Side-chain requirements of a minibinder against a Rap1a/Tai family immunity protein

A surface that mixes exposed hydrophobic groups with charges of both signs poses a chemical problem: a binder must cover the former without stripping the latter of water and leaving them unpaired. The Rap1a/Tai family immunity protein from Rhodocyclales presented such a surface, here to a helical minibinder of 90 residues. All structures and binding effects described below were computed, and none was measured.

Target sequence: MNLNGVDFLAAWTHTEPAIRERAQLYLLGVMDASEGRAWCSYSRAKSITLHELVFASLRKTSPARLQQRASLLIESALRSSLPCKVKT

Starting binder sequence: MTRREYERRILRILRELERRIRRTRGADADAFVSIIQDLIEAAEAGSEDADEQILNGLYQMWVRADPEQKAVIDAALDEKQEVLLEEDAD

Co-folded model of the target and the binder:
């Protein structure tokens, strides 16, 4: 079962702290798995900055696109703001 | 920038956000003002948890906000992001 962007955003903005914590762990997992590959790097931005970059991208994303897998949307957001140097 | 300079700029953003939200007519305006006041208190306390608390509060308001309120919150989020990027670039 995969998590789409709609469900991720709903969990991340949820009023219940335990649900927000699950979304934050998902986000951390995606960042850890993709850092150095899809986007670079933890040395360029603090954790809070990375969270805001992702949120800025998701809040501007169309409802149709938010149905895509949350991890891919997160990677795309981070790649857009913090691309790795070797790009062609 | 120093942690103290960062906190001062965030406080300025939050106080301006409070002023702007008070002027909106959305059904949740009073609730949003209360949330913003809690975020200001968190920023003044300067705890390590404050950054995440502030971000979470802004996100929760944004989801519930009407179009006018969303525009006000978007401006605050964009300004806050500029502050964070300046700090990280330093």
């Amino acid at each position: 079962m995969n998590l789409n962007g709609v469900d991720f955003l709903a969990a991340w903005t949820h009023t219940e702290p335990a649900i927000r914590e699950r979304a934050q762990l998902y986000l951390l997992g995606v960042m850890d798995a993709s850092e150095g590959r899809a986007w670079c790097s933890y040395s360029r931005a603090k954790s809070i900055t990375l969270h805001e970059l992702v949120f800025a991208s998701l809040r501007k994303t169309s409802p149709a696109r938010l149905q895509q897998r949350a991890s891919l949307l997160i990677e795309s957001a981070l790649r857009s703001s913090l691309p790795c140097k070797v790009k062609t | 920038m120093t942690r103290r300079e960062y906190e001062r700029r965030i406080l300025r953003i939050l106080r301006e956000l409070e002023r702007r939200i008070r002027r909106t007519r959305g059904a949740d305006a009073d609730a949003f003002v209360s949330i913003i006041q809690d975020l200001i208190e968190a920023a003044e306390a300067g705890s390590e948890d404050a950054d995440e608390q502030i971000l979470n509060g802004l996100y929760q308001m944004w989801v519930r906000a009407d179009p006018e309120q969303k525009a006000v919150i978007d401006a605050a989020l964009d300004e806050k992001q500029e502050v964070l990027l300046e700090e990280d670039a330093d």

The binder faced the target with its third and fourth helices. Each new design was made by mutating the incumbent, the best design up to that point, and was compared with it.

1. The first design was L77E+E87K, both in helix 4. Binder L77 had rested against target F55 and R59, while E87 had formed a salt bridge with target K46. The pair appeared neutral for predicted binding, and the starting design remained the incumbent. E77 still touched target R59 but lay near the like charge of target E52, and K87 only grazed K46. Contacts also shifted along helix 3, which may have offset these apparent liabilities.

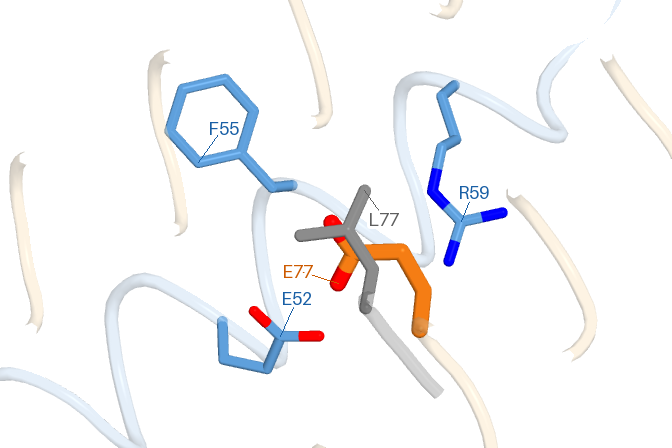
L77E beside target E52, F55 and R59, with the old side chain in gray, the new one in orange and target residues in blue. Dashes in these pictures mark polar contacts in a single prediction; the text goes by what most predictions agree on, which may be fewer bonds.

2. Y59R replaced a helix 3 tyrosine that had packed against target W12 and F55 and hydrogen-bonded to the backbone of target H51. Its effect was to strengthen predicted binding greatly, and it was carried forward. The arginine kept both aromatic neighbours but lost the hydrogen bond. A guanidinium group can interact favorably with aromatic rings, although the contacts alone did not explain so large a gain.

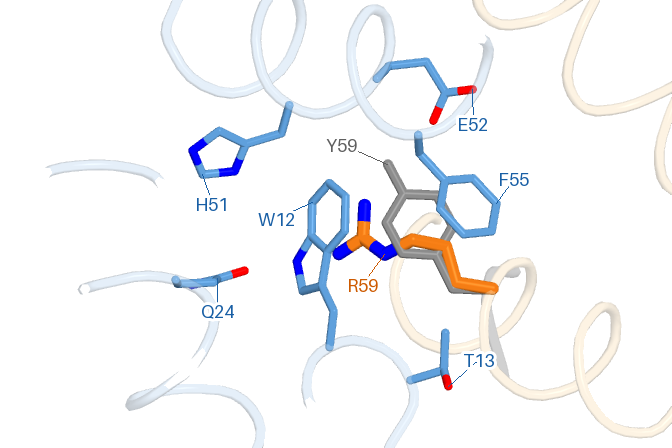
Y59R among target W12, H51, E52 and F55.

3. N56W was built in helix 3, where the incumbent's asparagine only brushed target R20. The variant was predicted to be much the weaker binder and was discarded. The tryptophan reached target W12, R20 and Q24, so broader contact was not sufficient. A bulky ring was probably a poor match for the polar groups of R20 and Q24.

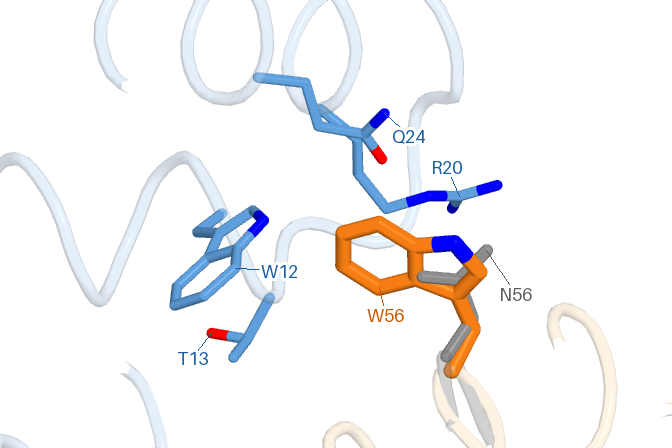
N56W with target W12, R20 and Q24.

4. N56E placed an acid at the same position, next to target R20. Predicted recognition of the target improved, and this design became the incumbent. E56 lay against R20 and formed a salt bridge with it, a plausible source of the gain. Nearby, binder E52 gained contact with target I48 and a hydrogen bond to target H51, which binder L55 now also touched.

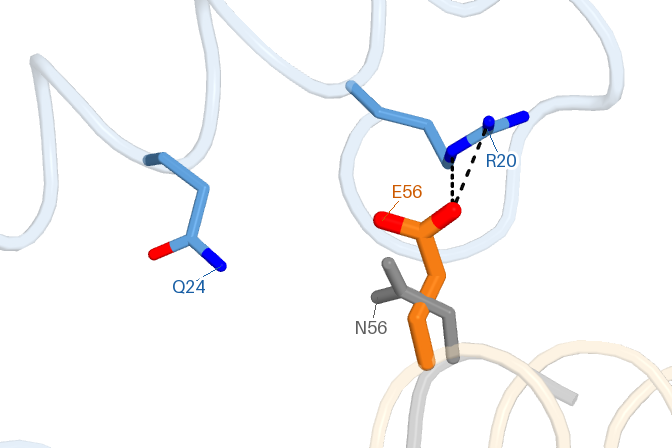
N56E with target R20 and Q24.

5. Q81G removed a helix 4 side chain that had hydrogen-bonded to the backbone of target E52 and leaned on target L53. The mutation appeared to harm predicted binding severely and was rejected. Glycine retained only marginal contact with target E52. It presumably left a gap in the interface and may also have loosened the helix.

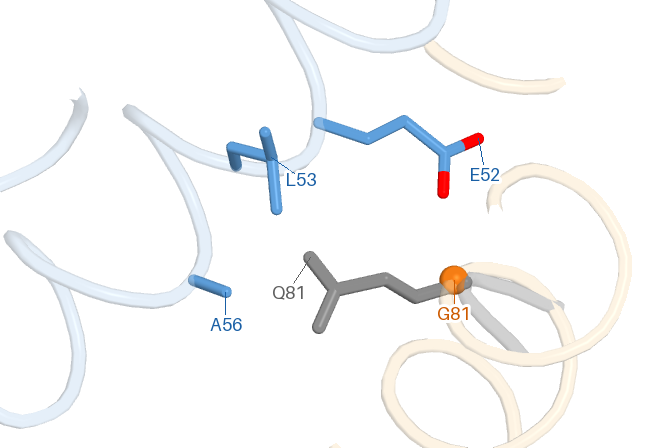
Q81G facing target E52, L53 and A56.

6. D88W changed the end of helix 4, where the aspartate had touched target T49 and hydrogen-bonded both to it and to the backbone of target K46. Its effect was to weaken predicted binding greatly, so D88 stayed. The tryptophan settled instead against target R44, A45 and L82, and contacts made by binder E52, Q81 and L84 were lost. The large ring probably could not replace a compact polar anchor.

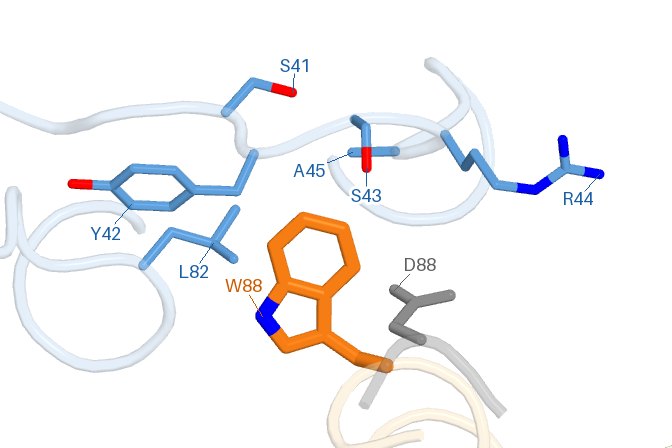
D88W near target R44, A45 and L82, with the old binder laid onto the new pose.

7. L77F+D88E enlarged both the leucine against target F55 and R59 and the aspartate bonded to target K46 and T49. This variant was computed to be a far weaker binder than the incumbent and was dropped. F77 kept the leucine's partners, while E88 kept the hydrogen bond to T49 but not that to the K46 backbone. Either added bulk or the longer acid could have disturbed the fit.

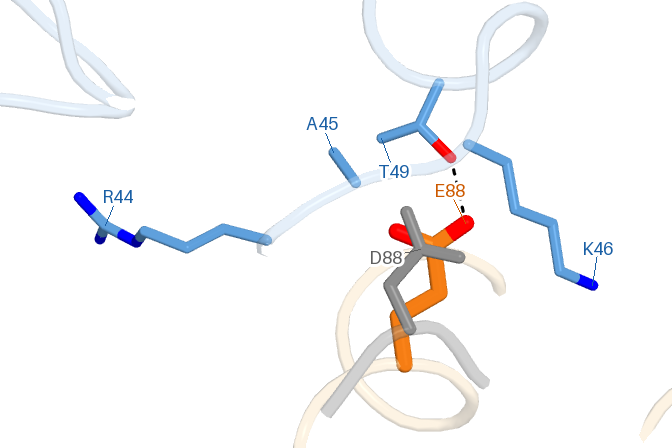
D88E with target R44, A45, K46 and T49.

8. E52V altered the binder's helix 3 glutamate, which had contacted target I48 and hydrogen-bonded to target H51. Predicted recognition was poorer than in the incumbent, which was retained. The valine scarcely reached I48, and its short, nonpolar side chain could offer H51 no hydrogen bond, a likely reason for the loss.

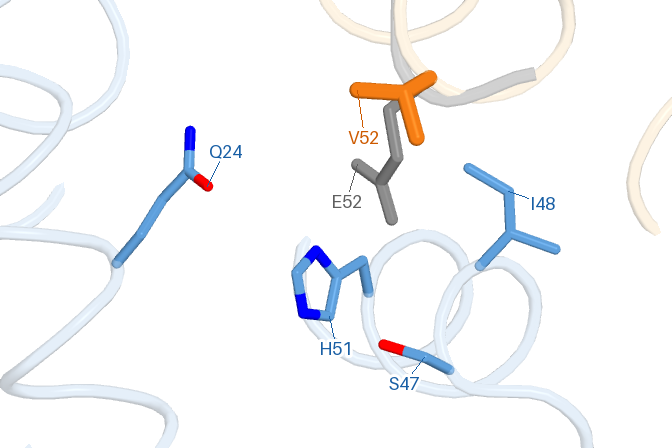
E52V in the binder, near target I48 and H51.

9. L77Q introduced an amide in place of the leucine lying against target F55 and R59. It appeared highly damaging to predicted binding and was not kept. No reliable pose emerged, so new contacts could not be assigned. Lost hydrophobic packing may have contributed, but polarity alone was an inadequate explanation, since glutamate had been tolerated here alongside E87K in design 1.

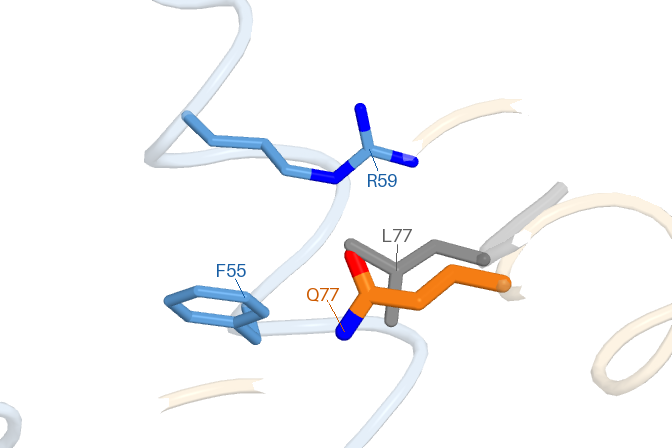
L77Q with target F55 and R59.

10. E52M returned to the binder glutamate that met target I48 and H51. Its effect was to weaken predicted binding, and the incumbent stood. Methionine touched both residues but formed no hydrogen bond, and binder Q60 lost its bond to the backbone of target T13. Together with the valine result, this suggested that the glutamate's polar end mattered as well as its reach.

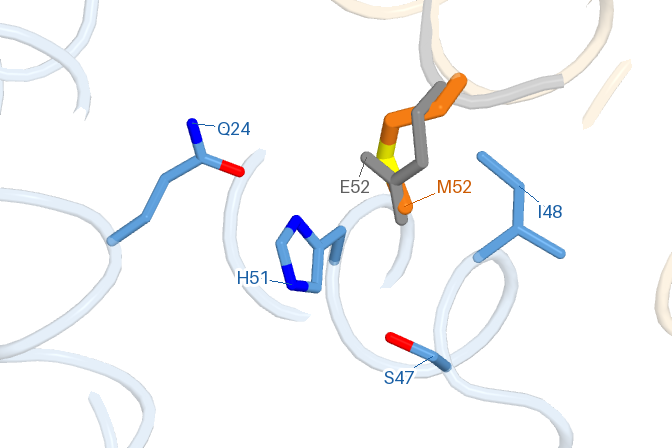
E52M in the binder, near target I48 and H51.

11. D74W was built in helix 4, replacing an aspartate that had formed a salt bridge with target R59. The variant was predicted to bind far more weakly and was rejected. The complex could not be modelled with confidence. Loss of the charge pair, the bulk of the indole, or both could have been responsible.

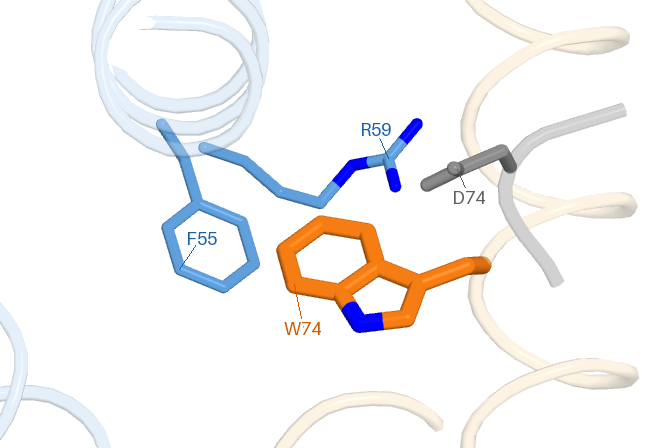
D74W with target F55 and R59.

12. D51R+E87N removed two binder acids: D51 in helix 3, which had touched target I48, and E87, which had paired with target K46. Predicted recognition was much poorer, and neither mutation was retained. R51 still touched I48 but brought positive charge close to K46, while N87 made no stable contact. A less favorable electrostatic environment for K46 was a plausible cause, though the two contributions could not be separated.

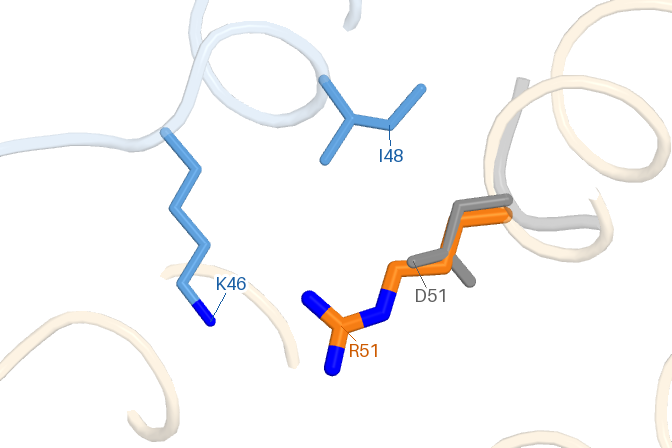
D51R with target K46 and I48.

13. E56R reversed the charge of the binder residue that had packed and paired with target R20. It appeared to impair predicted binding, so the glutamate was kept. R56 remained against R20, now with like charges adjacent, and the contacts of binder E52 and L55 with target H51 disappeared. Repulsion in place of a salt bridge probably accounted for the decline.

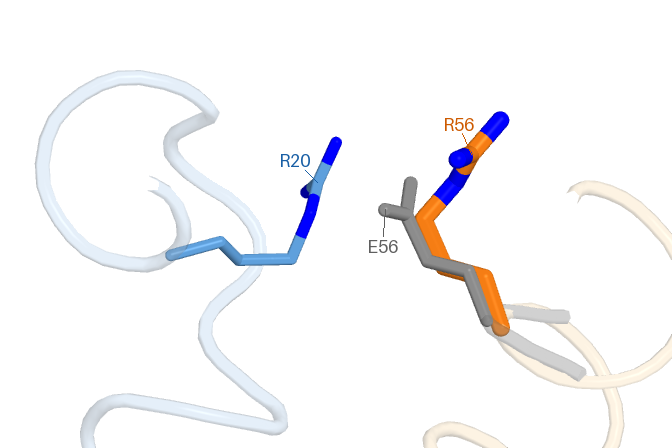
E56R next to target R20.

14. D51E+E56Y lengthened the aspartate on target I48 and replaced the glutamate paired with target R20. Their joint effect was to weaken predicted binding greatly, and the design was set aside. E51 and Y56 kept their respective neighbours, but the salt bridge was gone, as were the contacts of binder E52 and L55 with target H51. The result resembled that of tryptophan at position 56, although D51E may have shared responsibility.

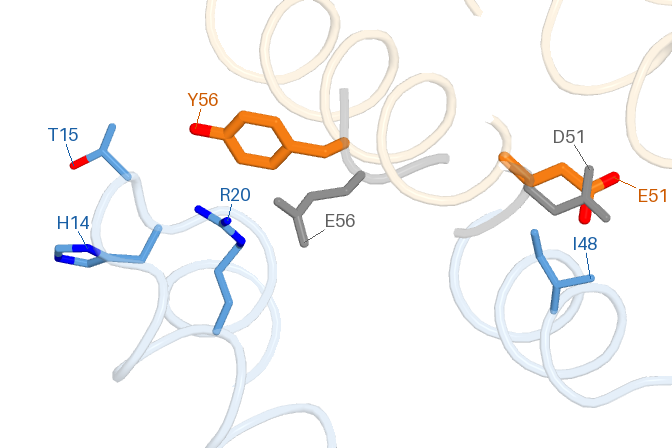
E56Y and D51E with target R20 and I48.

15. Q60I was built in helix 3, where the glutamine had hydrogen-bonded to the backbone of target T13 and H14. The variant was predicted to be the stronger binder and became the incumbent. Isoleucine gave up those bonds and packed against target T13 and R20. Covering the nonpolar portions of these side chains may have been worth more than hydrogen bonds for which water could compete.

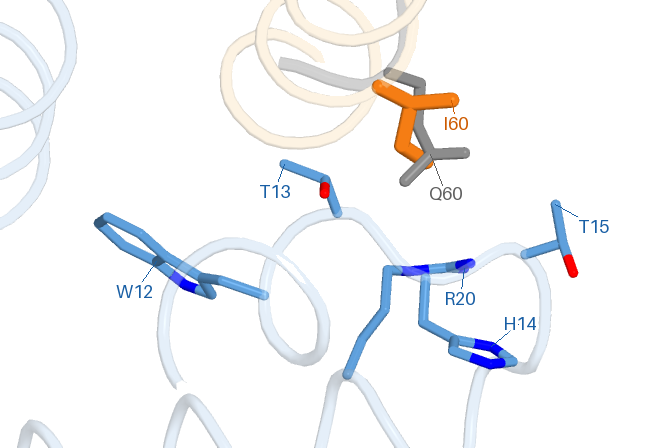
Q60I with target T13, H14 and R20.

16. R59Y restored the binder's original tyrosine in place of the arginine on target W12 and F55. Predicted recognition was about equal to that of the incumbent, so the arginine stayed. Y59 now lay against target F55 and R59, hydrogen-bonding to the latter and to the backbone of target A56. These contacts differed from the tyrosine's original ones, suggesting that arginine's earlier advantage depended on the surrounding residues.

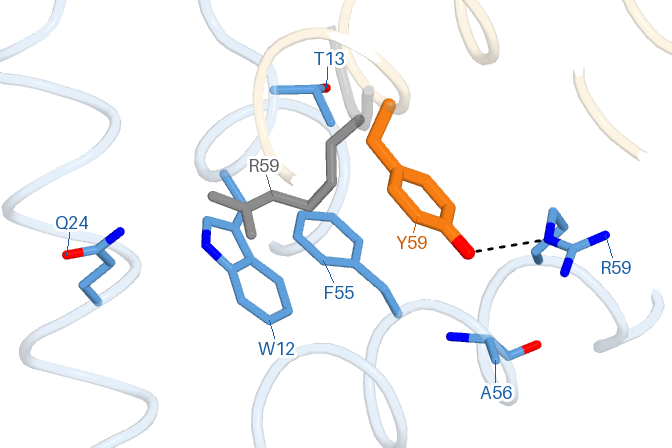
R59Y in the binder, with target W12, F55, A56 and R59.

17. E56D+R59Y shortened the acid paired with target R20 and again replaced the binder arginine on target W12 and F55. The combination appeared very harmful to predicted binding and was discarded. D56 kept the salt bridge and Y59 touched both aromatics, but binder E52 lost its bond to target H51, and I60 its contact with target T13. Because R59Y alone had been neutral, the shorter acid, by itself or with the tyrosine, probably shifted the helix unfavorably.

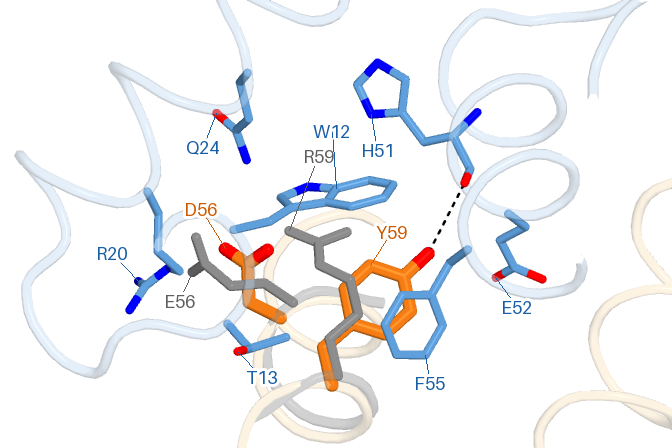
R59Y and E56D in the binder, with target W12, T13, R20 and F55.

18. V63I added a carbon to a helix 3 valine that had rested on target T13. It left predicted binding essentially as it was, and the valine was retained. Isoleucine touched the same residue, so the extra carbon apparently found little more to cover.

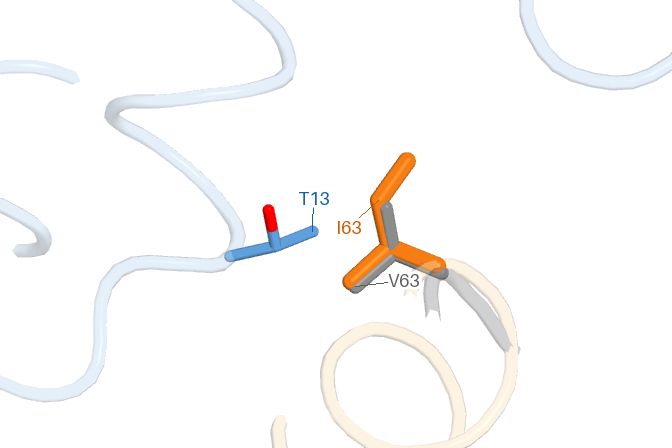
V63I against target T13.

19. W62E+K80M replaced a helix 3 tryptophan lying on target F55 and R59 and a helix 4 lysine that had packed and paired with target E52. The variant was predicted to be the stronger binder and was adopted. E62 kept the tryptophan's partners, whereas M80 made no persistent target contact. Binder E56 gained a hydrogen bond to target Q24, V63 reached F55 and D74 packed against target R59, while the E87 salt bridge and the contact of L55 with target H51 were lost. Extra negative charge near target R59 may have helped, but neither mutation was tested alone.

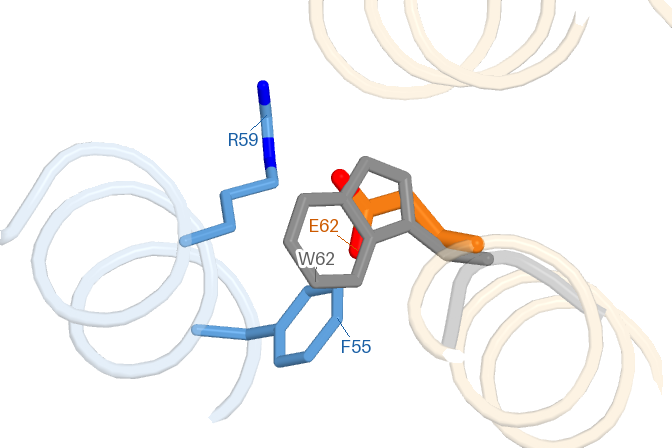
W62E with target F55 and R59.

The best design overall therefore carried N56E+Y59R+Q60I+W62E+K80M. Its interface was modelled with confidence, and its predicted binding was far stronger than that of the starting design.

Final binder sequence: MTRREYERRILRILRELERRIRRTRGADADAFVSIIQDLIEAAEAGSEDADEQILEGLRIMEVRADPEQKAVIDAALDEMQEVLLEEDAD

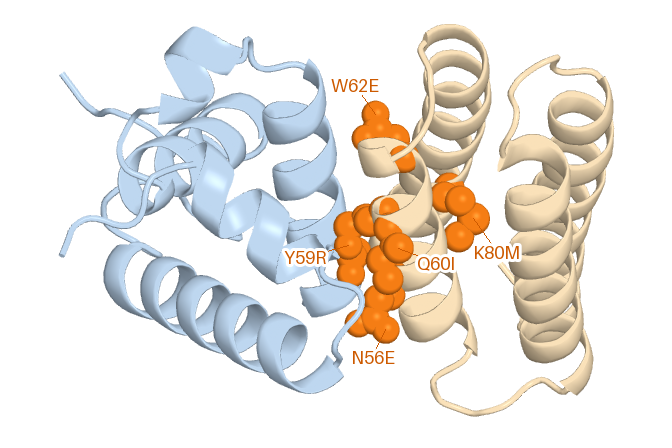
The final complex, with the target in pale blue, the binder in pale orange and side chains that differ from the start as orange spheres.

For this target, the predictions favored acids facing its arginines, with modestly sized hydrophobic groups nearby. On helix 3, they favored glutamate at binder position 56 against target R20, isoleucine at 60 over target T13 and R20, and glutamate at 52 beside target I48. Position 59 covered target W12 and F55 with arginine, although tyrosine was comparable once E56 and I60 were present. Valine or isoleucine served at 63, and glutamate at 62 was favored together with methionine at 80.

On helix 4, the predictions favored keeping D74, which joined the unmutated D78 in pairing with target R59, along with L77 on target F55, Q81 against target E52 and L53, and D88 bonded to target K46 and T49. The salt bridges of binder K80 and E87 appeared dispensable. The predictions disfavored tryptophan at 56, 74 or 88, positive charge facing target R20, nonpolar replacements at 52, glutamine at 77 and glycine at 81. Shortening the acid at 56 or lengthening the one at 88 also warranted caution, although each was examined only alongside another mutation.